# Substitutions in a nanobody against a putative zinc ribbon protein

The target is a bacterial putative zinc ribbon domain-containing protein.

Target sequence: MADKCPSCGSCGMPLEKPEDFALGDVTRAYCRYCTDARGELLPYEQVLETNTRYYVQSQGITPDAATRLAQALLADMPAWRGRH

Starting nanobody sequence: EVQLLESGGGEVQPGGSLRLSCAASGFTISNYLISWYRQAPGKQREWVSTILRSGSTVYAESVKGRFTISRDNAKNTLYLQMSSLRAEDTAVYYCAKEKDFGGDLDGGPDENLYWGQGTLVTVKP

Here is the predicted structure of the unmutated complex.
């Protein structure tokens, strides 16, 4: 129980340190990478593009495959569930 | 410490089936995105399938309908059931613990560890 860390409600990133949270505020639901300088959730298309680029770069897979993976990940998240 | 051990590869005729296993130790697979990748000699690594923390599954178009990813959380093991195999499925198959999205998690074991040695699947022509 105590070892279970929260995750970003937008991208699923484990939030292990205060600086992982939006504005460094551990009460927030989203990570600093999915939010702007004011702590507001970024537009879906921008979050999707960042996730897609991450998988292309980290896994060396095609952009089409990375997009499908990122879309599936995001569709499962509280921030994006039900928004298509 | 963190280990992924693939098994179940072998030679098979076109149209055949194989079930690959990936035994994980050092972490709990249900807490992460876990994927299968494959790489044929001289080709770029190709994503095959991912199982999400929720249990939802995603497949590359080239394998959709033929491959099924699953996991057994009690055994901490990931599976890939392959059917209707074709010559183009010949590759070394790797399971991978996916790196967390979005963060620069810095170098170290997490960036280059979470691939096993792979298991070879050969579909005869």
């Amino acid at each position: 129980m105590a070892d279970k860390c929260p995750s970003c409600g937008s991208c699923g990133m484990p939030l292990e340190k205060p600086e992982d949270f939006a504005l460094g505020d551990v009460t927030r639901a989203y990570c600093r990478y999915c939010t702007d300088a004011r702590g507001e959730l970024l537009p879906y298309e921008q979050v999707l593009e960042t996730n897609t680029r991450y998988y292309v770069q980290s896994q060396g897979i095609t952009p089409d495959a990375a997009t499908r993976l990122a879309q599936a990940l995001l569709a499962d998240m509280p921030a994006w569930r039900g928004r298509h | 410490e963190v280990q992924l051990l693939e098994s179940g590869g072998g030679e098979v005729q076109p149209g055949g089936s194989l079930r690959l296993s990936c035994a994980a130790s050092g972490f709990t697979i249900s807490n992460y995105l876990i994927s299968w990748y494959r790489q044929a000699p001289g080709k770029q690594r190709e994503w095959v399938s991912t199982i999400l923390r929720s249990g939802s599954t995603v497949y590359a178009e080239s394998v959709k309908g033929r491959f099924t990813i699953s996991r057994d959380n009690a055994k901490n093991t990931l599976y890939l059931q392959m059917s209707s195999l074709r010559a183009e499925d010949t590759a070394v198959y790797y399971c991978a613990k996916e790196k967390d999205f979005g963060g620069d998690l810095d170098g170290g074991p997490d960036e280059n560890l979470y691939w096993g040695q792979g298991t070879l699947v050969t579909v005869k022509p």

All structures and binding outcomes described here are computed predictions, not laboratory measurements.

## 1. F101->P

The CDR3 substitution F101->P (numbered sequentially along each chain) leaves the nanobody about as likely to bind, by the model. F101 packs against target C11 and N51, whereas proline meets target L73, and the backbone of binder Y59 gains a hydrogen bond to target R68. These contacts may offset the loss of the aromatic ring. The parent sequence, meaning the best design so far, remains the starting one.

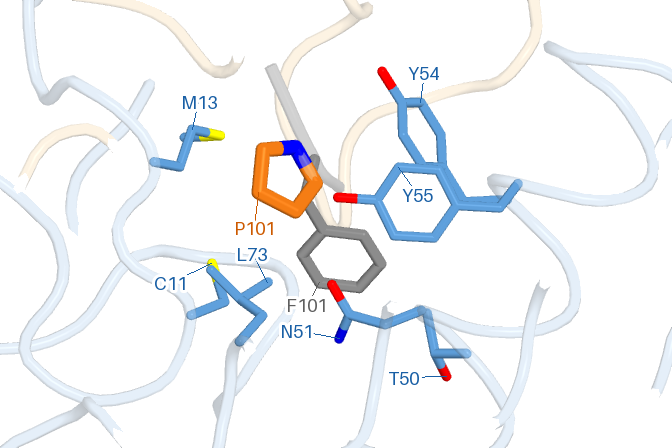
F101->P near target C11, N51 and L73, with the old side chain gray, the new one orange and target residues blue. Only one of the repeated predictions is pictured each time, with dashes for its possible hydrogen bonds; the text goes by what most predictions agree on, which may be fewer bonds.

## 2. S54->H/V58->E

With S54->H/V58->E in CDR2, the model finds binding less likely, and the variant is dropped. In the parent sequence, S54 hydrogen-bonds to target D76 and V58 rests against target A72. The variant cannot be placed reliably on the target. A charge at a nonpolar contact may be costly, but the two effects cannot be separated.

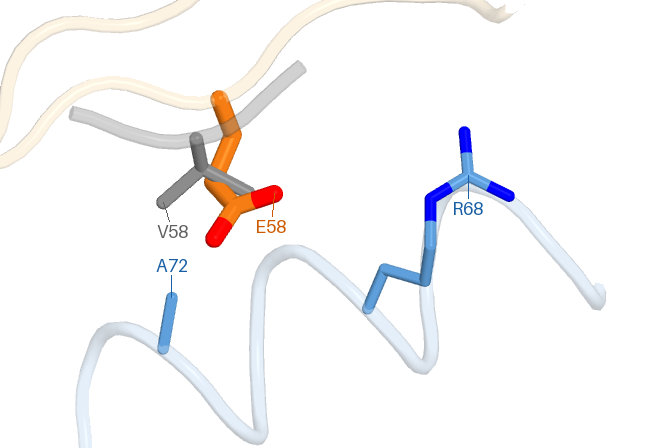
V58->E beside target R68 and A72.

## 3. K99->I

K99->I makes no appreciable difference to predicted binding and is not kept. Both side chains lie against target Y54, which suggests that this contact uses the hydrocarbon part of lysine and does not need its charge.

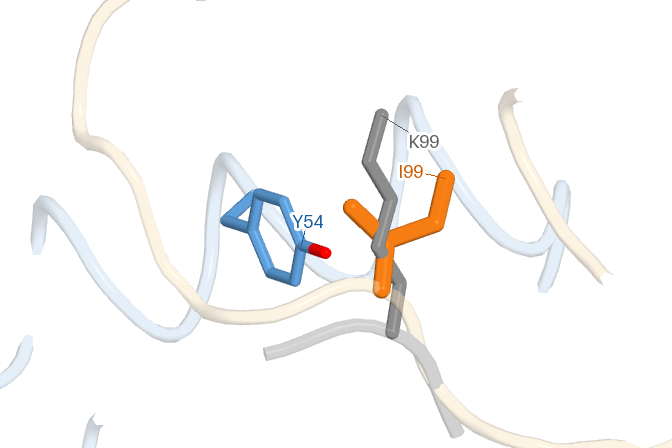
K99->I beside target Y54.

## 4. D100->N/G102->F

The model rates D100->N/G102->F about as likely to bind as the parent sequence, which is retained. Asparagine preserves the contact of D100 with target P14. G102 only grazes target Y33 and Y54, while phenylalanine packs against target C11, C34, V47, T50 and N51. Binder F101 loses target C11, however, so the new ring may partly replace existing packing.

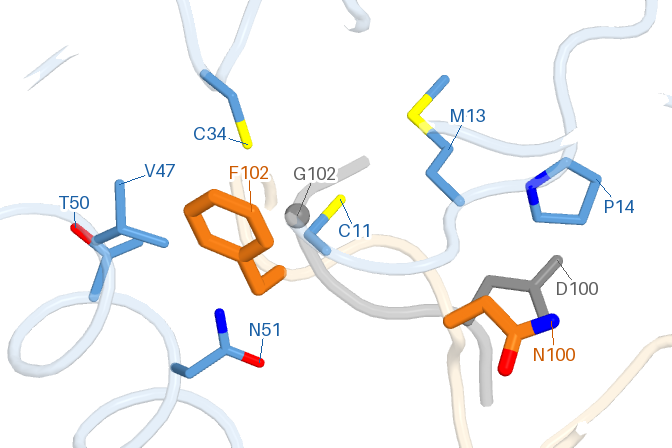
D100->N/G102->F among target C11, P14, C34, V47, T50 and N51.

## 5. F101->P/G102->L/G103->P/D104->Y

Binding is predicted to be about equally likely with F101->P/G102->L/G103->P/D104->Y, and the parent sequence stands. P101 again exchanges target C11 and N51 for L73. Binder L102 and Y104 only brush the target, like the residues they replace, and P103 makes no lasting contact. The added hydrophobic surface thus appears largely unused.

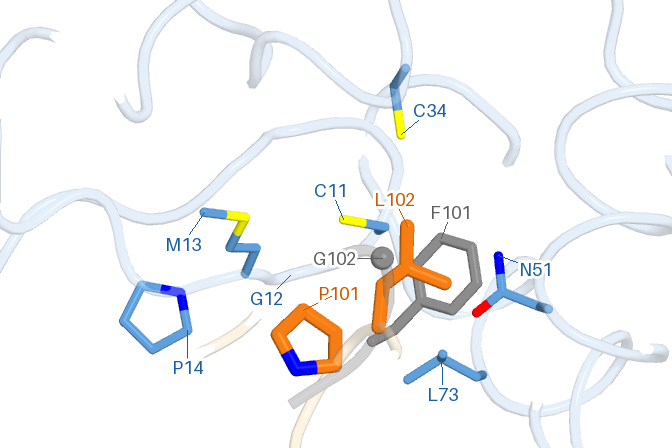
F101->P/G102->L near target C11, M13, N51 and L73.

## 6. R53->D/D100->L/G102->R/D104->S

R53->D/D100->L/G102->R/D104->S leaves the modelled likelihood of binding essentially unchanged and is not adopted. Binder position 53 trades a hydrogen bond to the target G12 backbone for a salt bridge with target K4. L100 still packs against target P14, R102 and S104 remain marginal, and binder K99 loses target Y54. Gains and losses may roughly cancel.

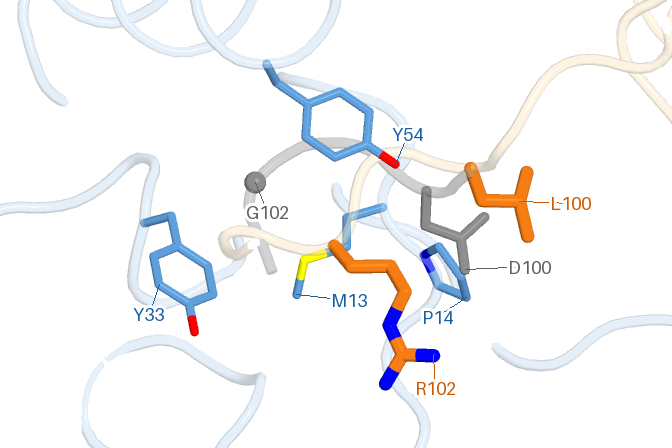
D100->L/G102->R near target M13, P14, Y33 and Y54.

## 7. T50->E/K99->F/F101->L/D104->E

The variant T50->E/K99->F/F101->L/D104->E is less likely to bind, by the model, and is discarded. No dependable complex emerges. In the parent sequence, binder T50 packs against target L69, where a carboxylate would plausibly be unfavorable. Because binder positions 99, 101 and 104 tolerate other substitutions, T50->E is a reasonable suspect, although it is not tested alone.

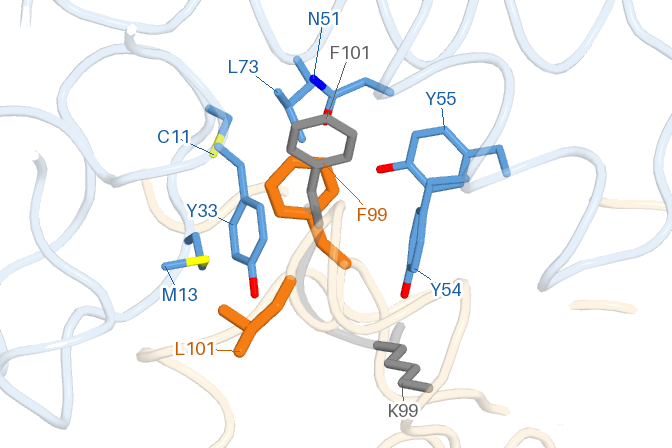
K99->F/F101->L near target C11, N51, Y54 and Y55.

## 8. F101->Y

By the model, F101->Y is neither more nor less likely to bind, so the parent sequence stays. With the added hydroxyl, the ring moves from target C11 and N51 to M13 and P14, and the nanobody repositions. Binder P109 gains target Q59 and G60, and binder N112 gains target S58. In apparent exchange, binder L33, L52 and K99 lose target L73, D76 and Y54, respectively.

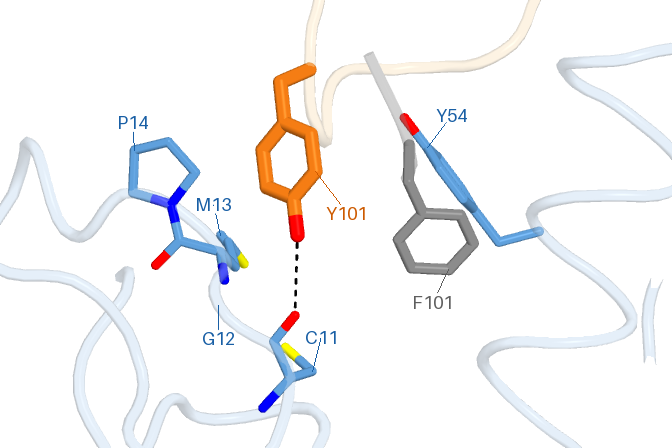
F101->Y near target C11, M13 and P14, with the old binder superimposed on the new pose.

## 9. K99->R/D100->N/F101->P/G102->F

K99->R/D100->N/F101->P/G102->F has little effect on the predicted chance of binding and is set aside. Binder position 99 loses its steady contact, position 100 moves from target P14 to M13, and P101 touches the surface only lightly. F102 packs against target C11, M13, Y33 and T50, perhaps standing in for the ring removed next to it.

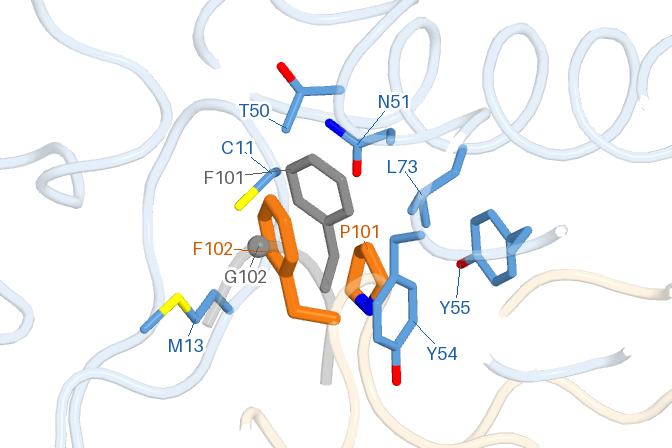
F101->P/G102->F near target C11, M13, T50 and N51.

## 10. D104->S

With D104->S, the nanobody is about as likely to bind as before, according to the model. Serine settles against target Y33, which aspartate only skims, and binder Y32 and R53 gain packing with target P14 and G12, respectively. The contacts do not explain the lack of benefit, and the substitution is not retained.

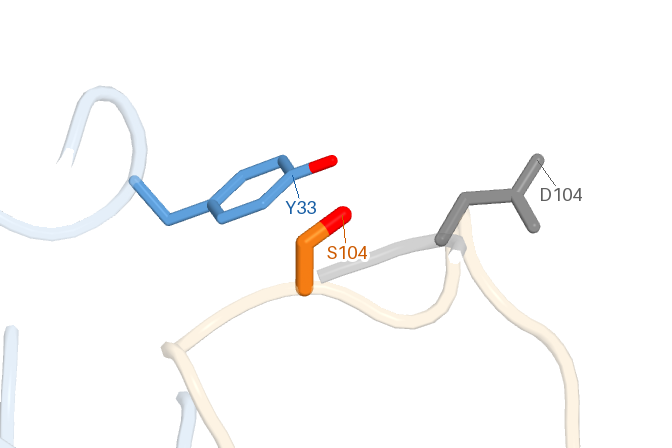
D104->S beside target Y33, with the old binder overlaid on the new pose.

## 11. T50->Y/K99->N/F101->R/G102->I

T50->Y/K99->N/F101->R/G102->I lowers the modelled likelihood of binding and is rejected. Its placement is too uncertain to assign contacts. Tyrosine may be too bulky where threonine meets target L69, and arginine brings a charge to the ring's site by target C11 and N51. Both variants that alter binder T50 fare worse, though each carries other substitutions.

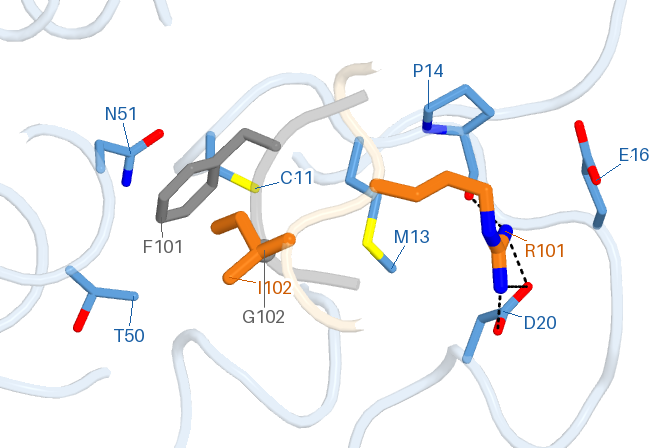
F101->R/G102->I near target C11, M13, E16, D20 and N51.

## 12. D106->P/L113->N

D106->P/L113->N makes the nanobody more likely to bind, by the model, and becomes the parent sequence. Neither original residue has a steady contact. Now P106 packs against target Y54 and S58, and the N113 amide hydrogen-bonds to target Q59, which a leucine side chain cannot do. Proline may also stiffen CDR3.

As the nanobody shifts, its P109 gains target Q59, while its L52 and K99 lose target D76 and Y54, respectively. Either substitution, or both, could account for the gain.

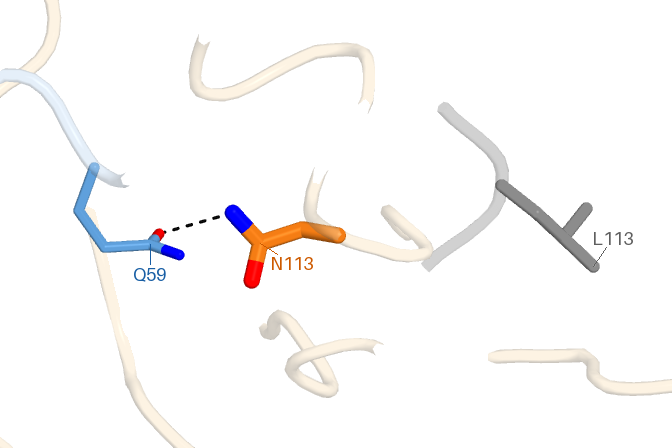
L113->N beside target Q59, with the old binder superimposed on the new pose.

## 13. Y32->R/L52->M/F101->I/N112->T

Relative to the new parent sequence, Y32->R/L52->M/F101->I/N112->T is predicted to be less likely to bind and is dropped. It has no well-defined bound position. Binder Y32 has no steady contact to lose, but L52 packs against target A72, F101 lies on target Y54, and N112 hydrogen-bonds to the target S58 backbone. Reshaping any of these side chains could disturb the fit.

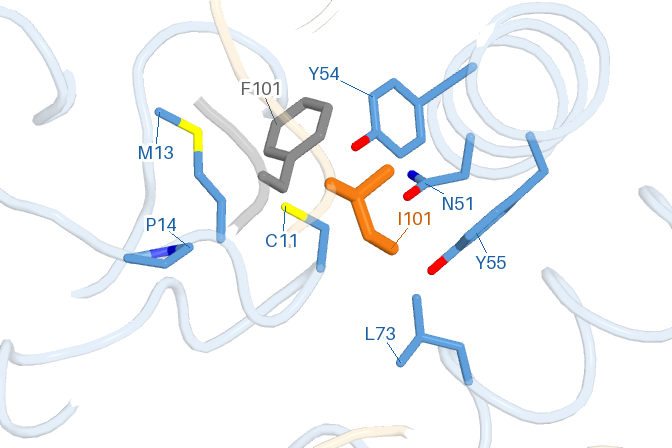
F101->I near target M13, N51 and Y54, with the variant overlaid on the earlier design's pose.

## 14. L52->I/T57->K/E98->M/D104->F

The model finds L52->I/T57->K/E98->M/D104->F more likely to bind, and all four substitutions are carried forward. I52 adds target L69 to the existing contact with A72. M98 replaces a hydrogen bond to target Y54 with packing against target Y54, Y55 and Q59. F104 lies against target Y33, T50 and Y54, where aspartate hardly reaches Y33. Binder position 57 has no stable contact before or after.

The pose adjusts: the binder L105 backbone gains hydrogen bonds to target Y54 and Q57, binder V58 gains target A65, and binder S54 loses its bond to target D76. Better nonpolar coverage of the target's tyrosines is a plausible explanation, but no single substitution can be credited.

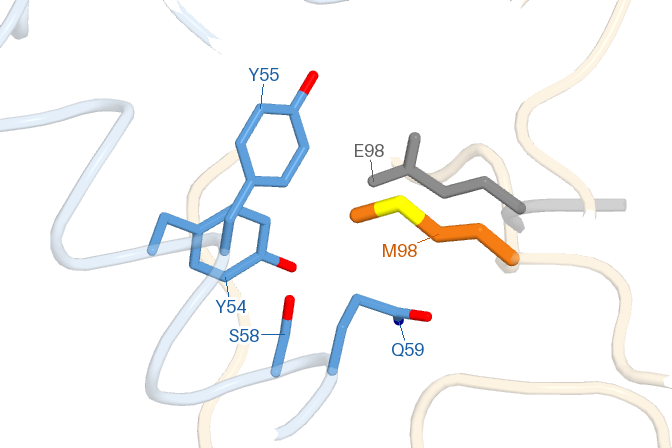
E98->M among target Y54, Y55, S58 and Q59.

## 15. S54->T/F104->N

S54->T/F104->N leaves binding about equally likely in the model and is not kept. Threonine packs against target D76, whereas serine only grazes target A72. N104 gives up the ring's packing, retaining a faint contact with target Y33. In the altered pose, binder Y37 and I52 lose packing with target Q59 and A72, respectively, and binder L105 loses its bond to target Y54. Either T54 compensates or these contacts contribute less than they appear to.

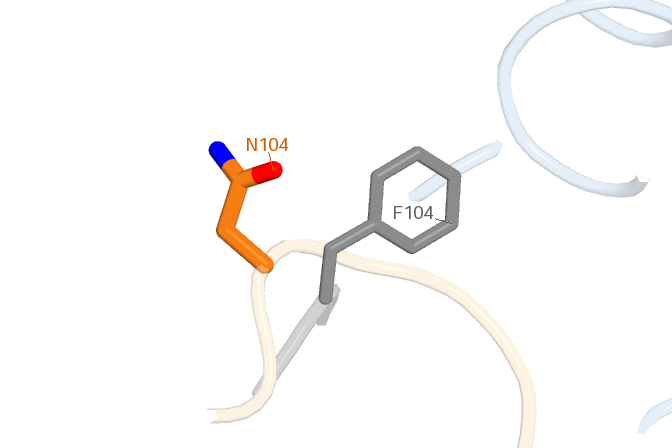
F104->N, with the old binder overlaid on the new pose and no target residue near enough to draw.

## 16. S35->F/G103->E/P109->A/N113->Y

With S35->F/G103->E/P109->A/N113->Y, the nanobody is far less likely to bind, by the model, and the parent sequence stands. The variant yields no trustworthy complex. Three of the replaced residues meet target Q59: S35 lightly, P109 by packing that extends to target S58, and N113 by a hydrogen bond. Two new aromatic rings may crowd this site while removing its polar partner. An effect of glutamate at the peripheral binder position 103 cannot be excluded.

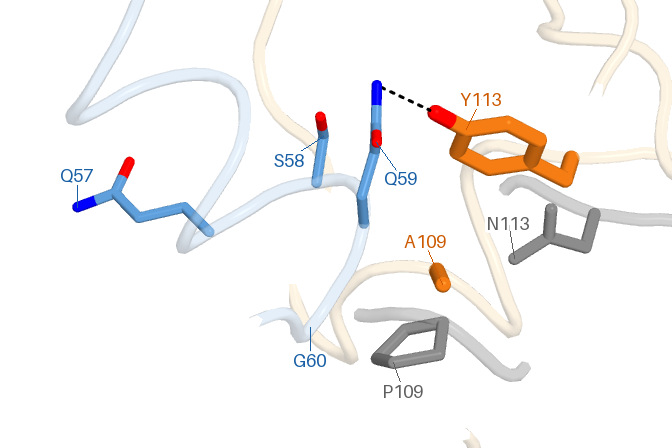
P109->A/N113->Y near target Q57, S58, Q59 and G60.

## 17. I52->L/N113->L

I52->L/N113->L, which restores two starting residues, makes binding much less likely in the model and is discarded. L113 still touches target Q59 but forms no hydrogen bond, and L52 keeps target A72 while exchanging L69 for L73. The nanobody moves, so that its Y32 gains target P14 and E16 and its L33 gains target L73. Binder V58 loses target A65, and binder L105 loses its bond to target Y54. Together with variants 12 and 16, this suggests that the N113 hydrogen bond matters, although I52 may contribute too.

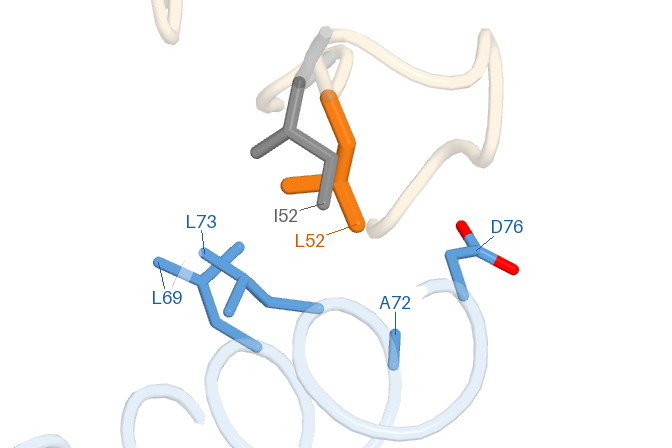
I52->L near target L69, A72, L73 and D76, with the old binder superimposed on the new pose.

## 18. M98->H/G102->V/L105->Q/P109->H

The predicted likelihood of binding falls sharply with M98->H/G102->V/L105->Q/P109->H, which is rejected. No reliable arrangement is found. The more polar histidines may fit poorly where M98 packs against target Y54, Y55 and Q59, and P109 against target S58 and Q59. Replacing glycine and proline could also reshape CDR3, displacing the backbone bonds from binder L105 to target Y54 and Q57.

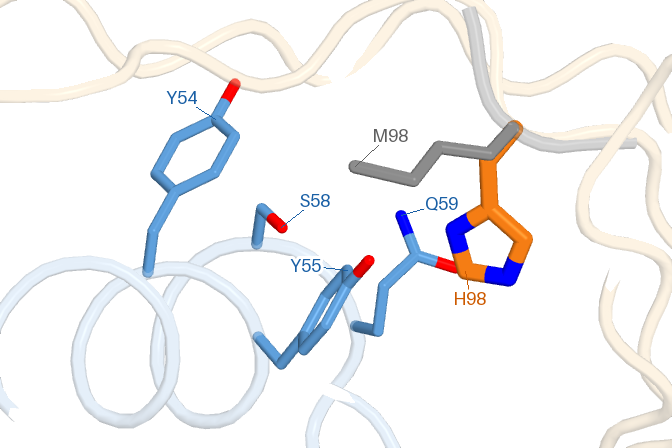
M98->H near target Y54, Y55, S58 and Q59, with the variant overlaid on the earlier design's pose.

## 19. V58->F

V58->F is more likely to bind, by the model, and is kept. Valine packs against target A65 and L69, whereas phenylalanine packs against target R68 and L69. The gain belongs to this substitution alone, probably because the broader ring covers more of the helix and can lie along the arginine side chain.

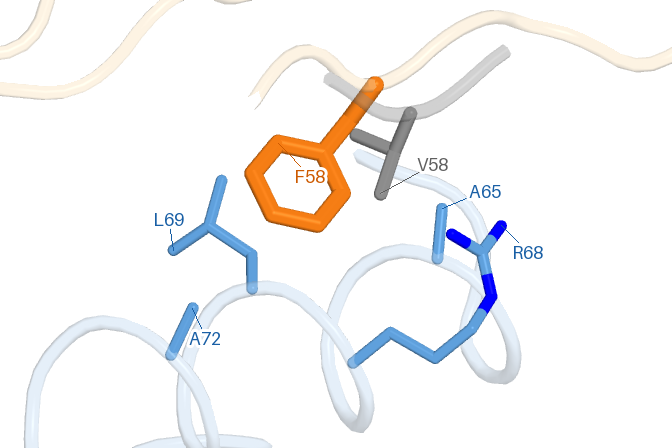
V58->F beside target A65, R68, L69 and A72.

## The final design and what the predictions favor

The best design is variant 19, which carries L52->I/T57->K/V58->F/E98->M/D104->F/D106->P/L113->N. By the model, it is far more likely to bind than the starting nanobody, although its interface is predicted with only moderate confidence.

Final sequence: EVQLLESGGGEVQPGGSLRLSCAASGFTISNYLISWYRQAPGKQREWVSTIIRSGSKFYAESVKGRFTISRDNAKNTLYLQMSSLRAEDTAVYYCAKMKDFGGFLPGGPDENNYWGQGTLVTVKP

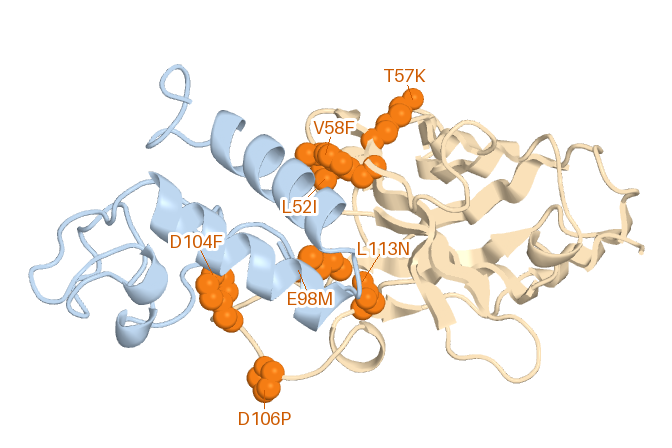
The final complex, with the target pale blue, the binder pale orange and side chains that differ from the start as orange spheres.

The predictions favor largely nonpolar cover for the target helix spanning A65 to L73, supplied by binder L33, W47, T50, I52 and F58. An aromatic ring at binder position 58 has the most direct support, while a small, uncharged residue at 50 and isoleucine at 52 are inferred from combined substitutions.

Around target Q59, they favor hydrogen-bonding side chains, binder Y37 and N113, flanked by packing from M98, P109 and N112. The backbone of binder L105 and G107 bonds to target Q57. Binder M98, F101 and F104 surround target Y54, although positions 99 to 104 accept many replacements, and extra contacts there often bring no predicted benefit.

The predictions argue against charge or bulk at binder position 50, glutamate at 58, crowding around target Q59 and loss of the binder N113 hydrogen bond, though each of these cautions rests on variants with several substitutions.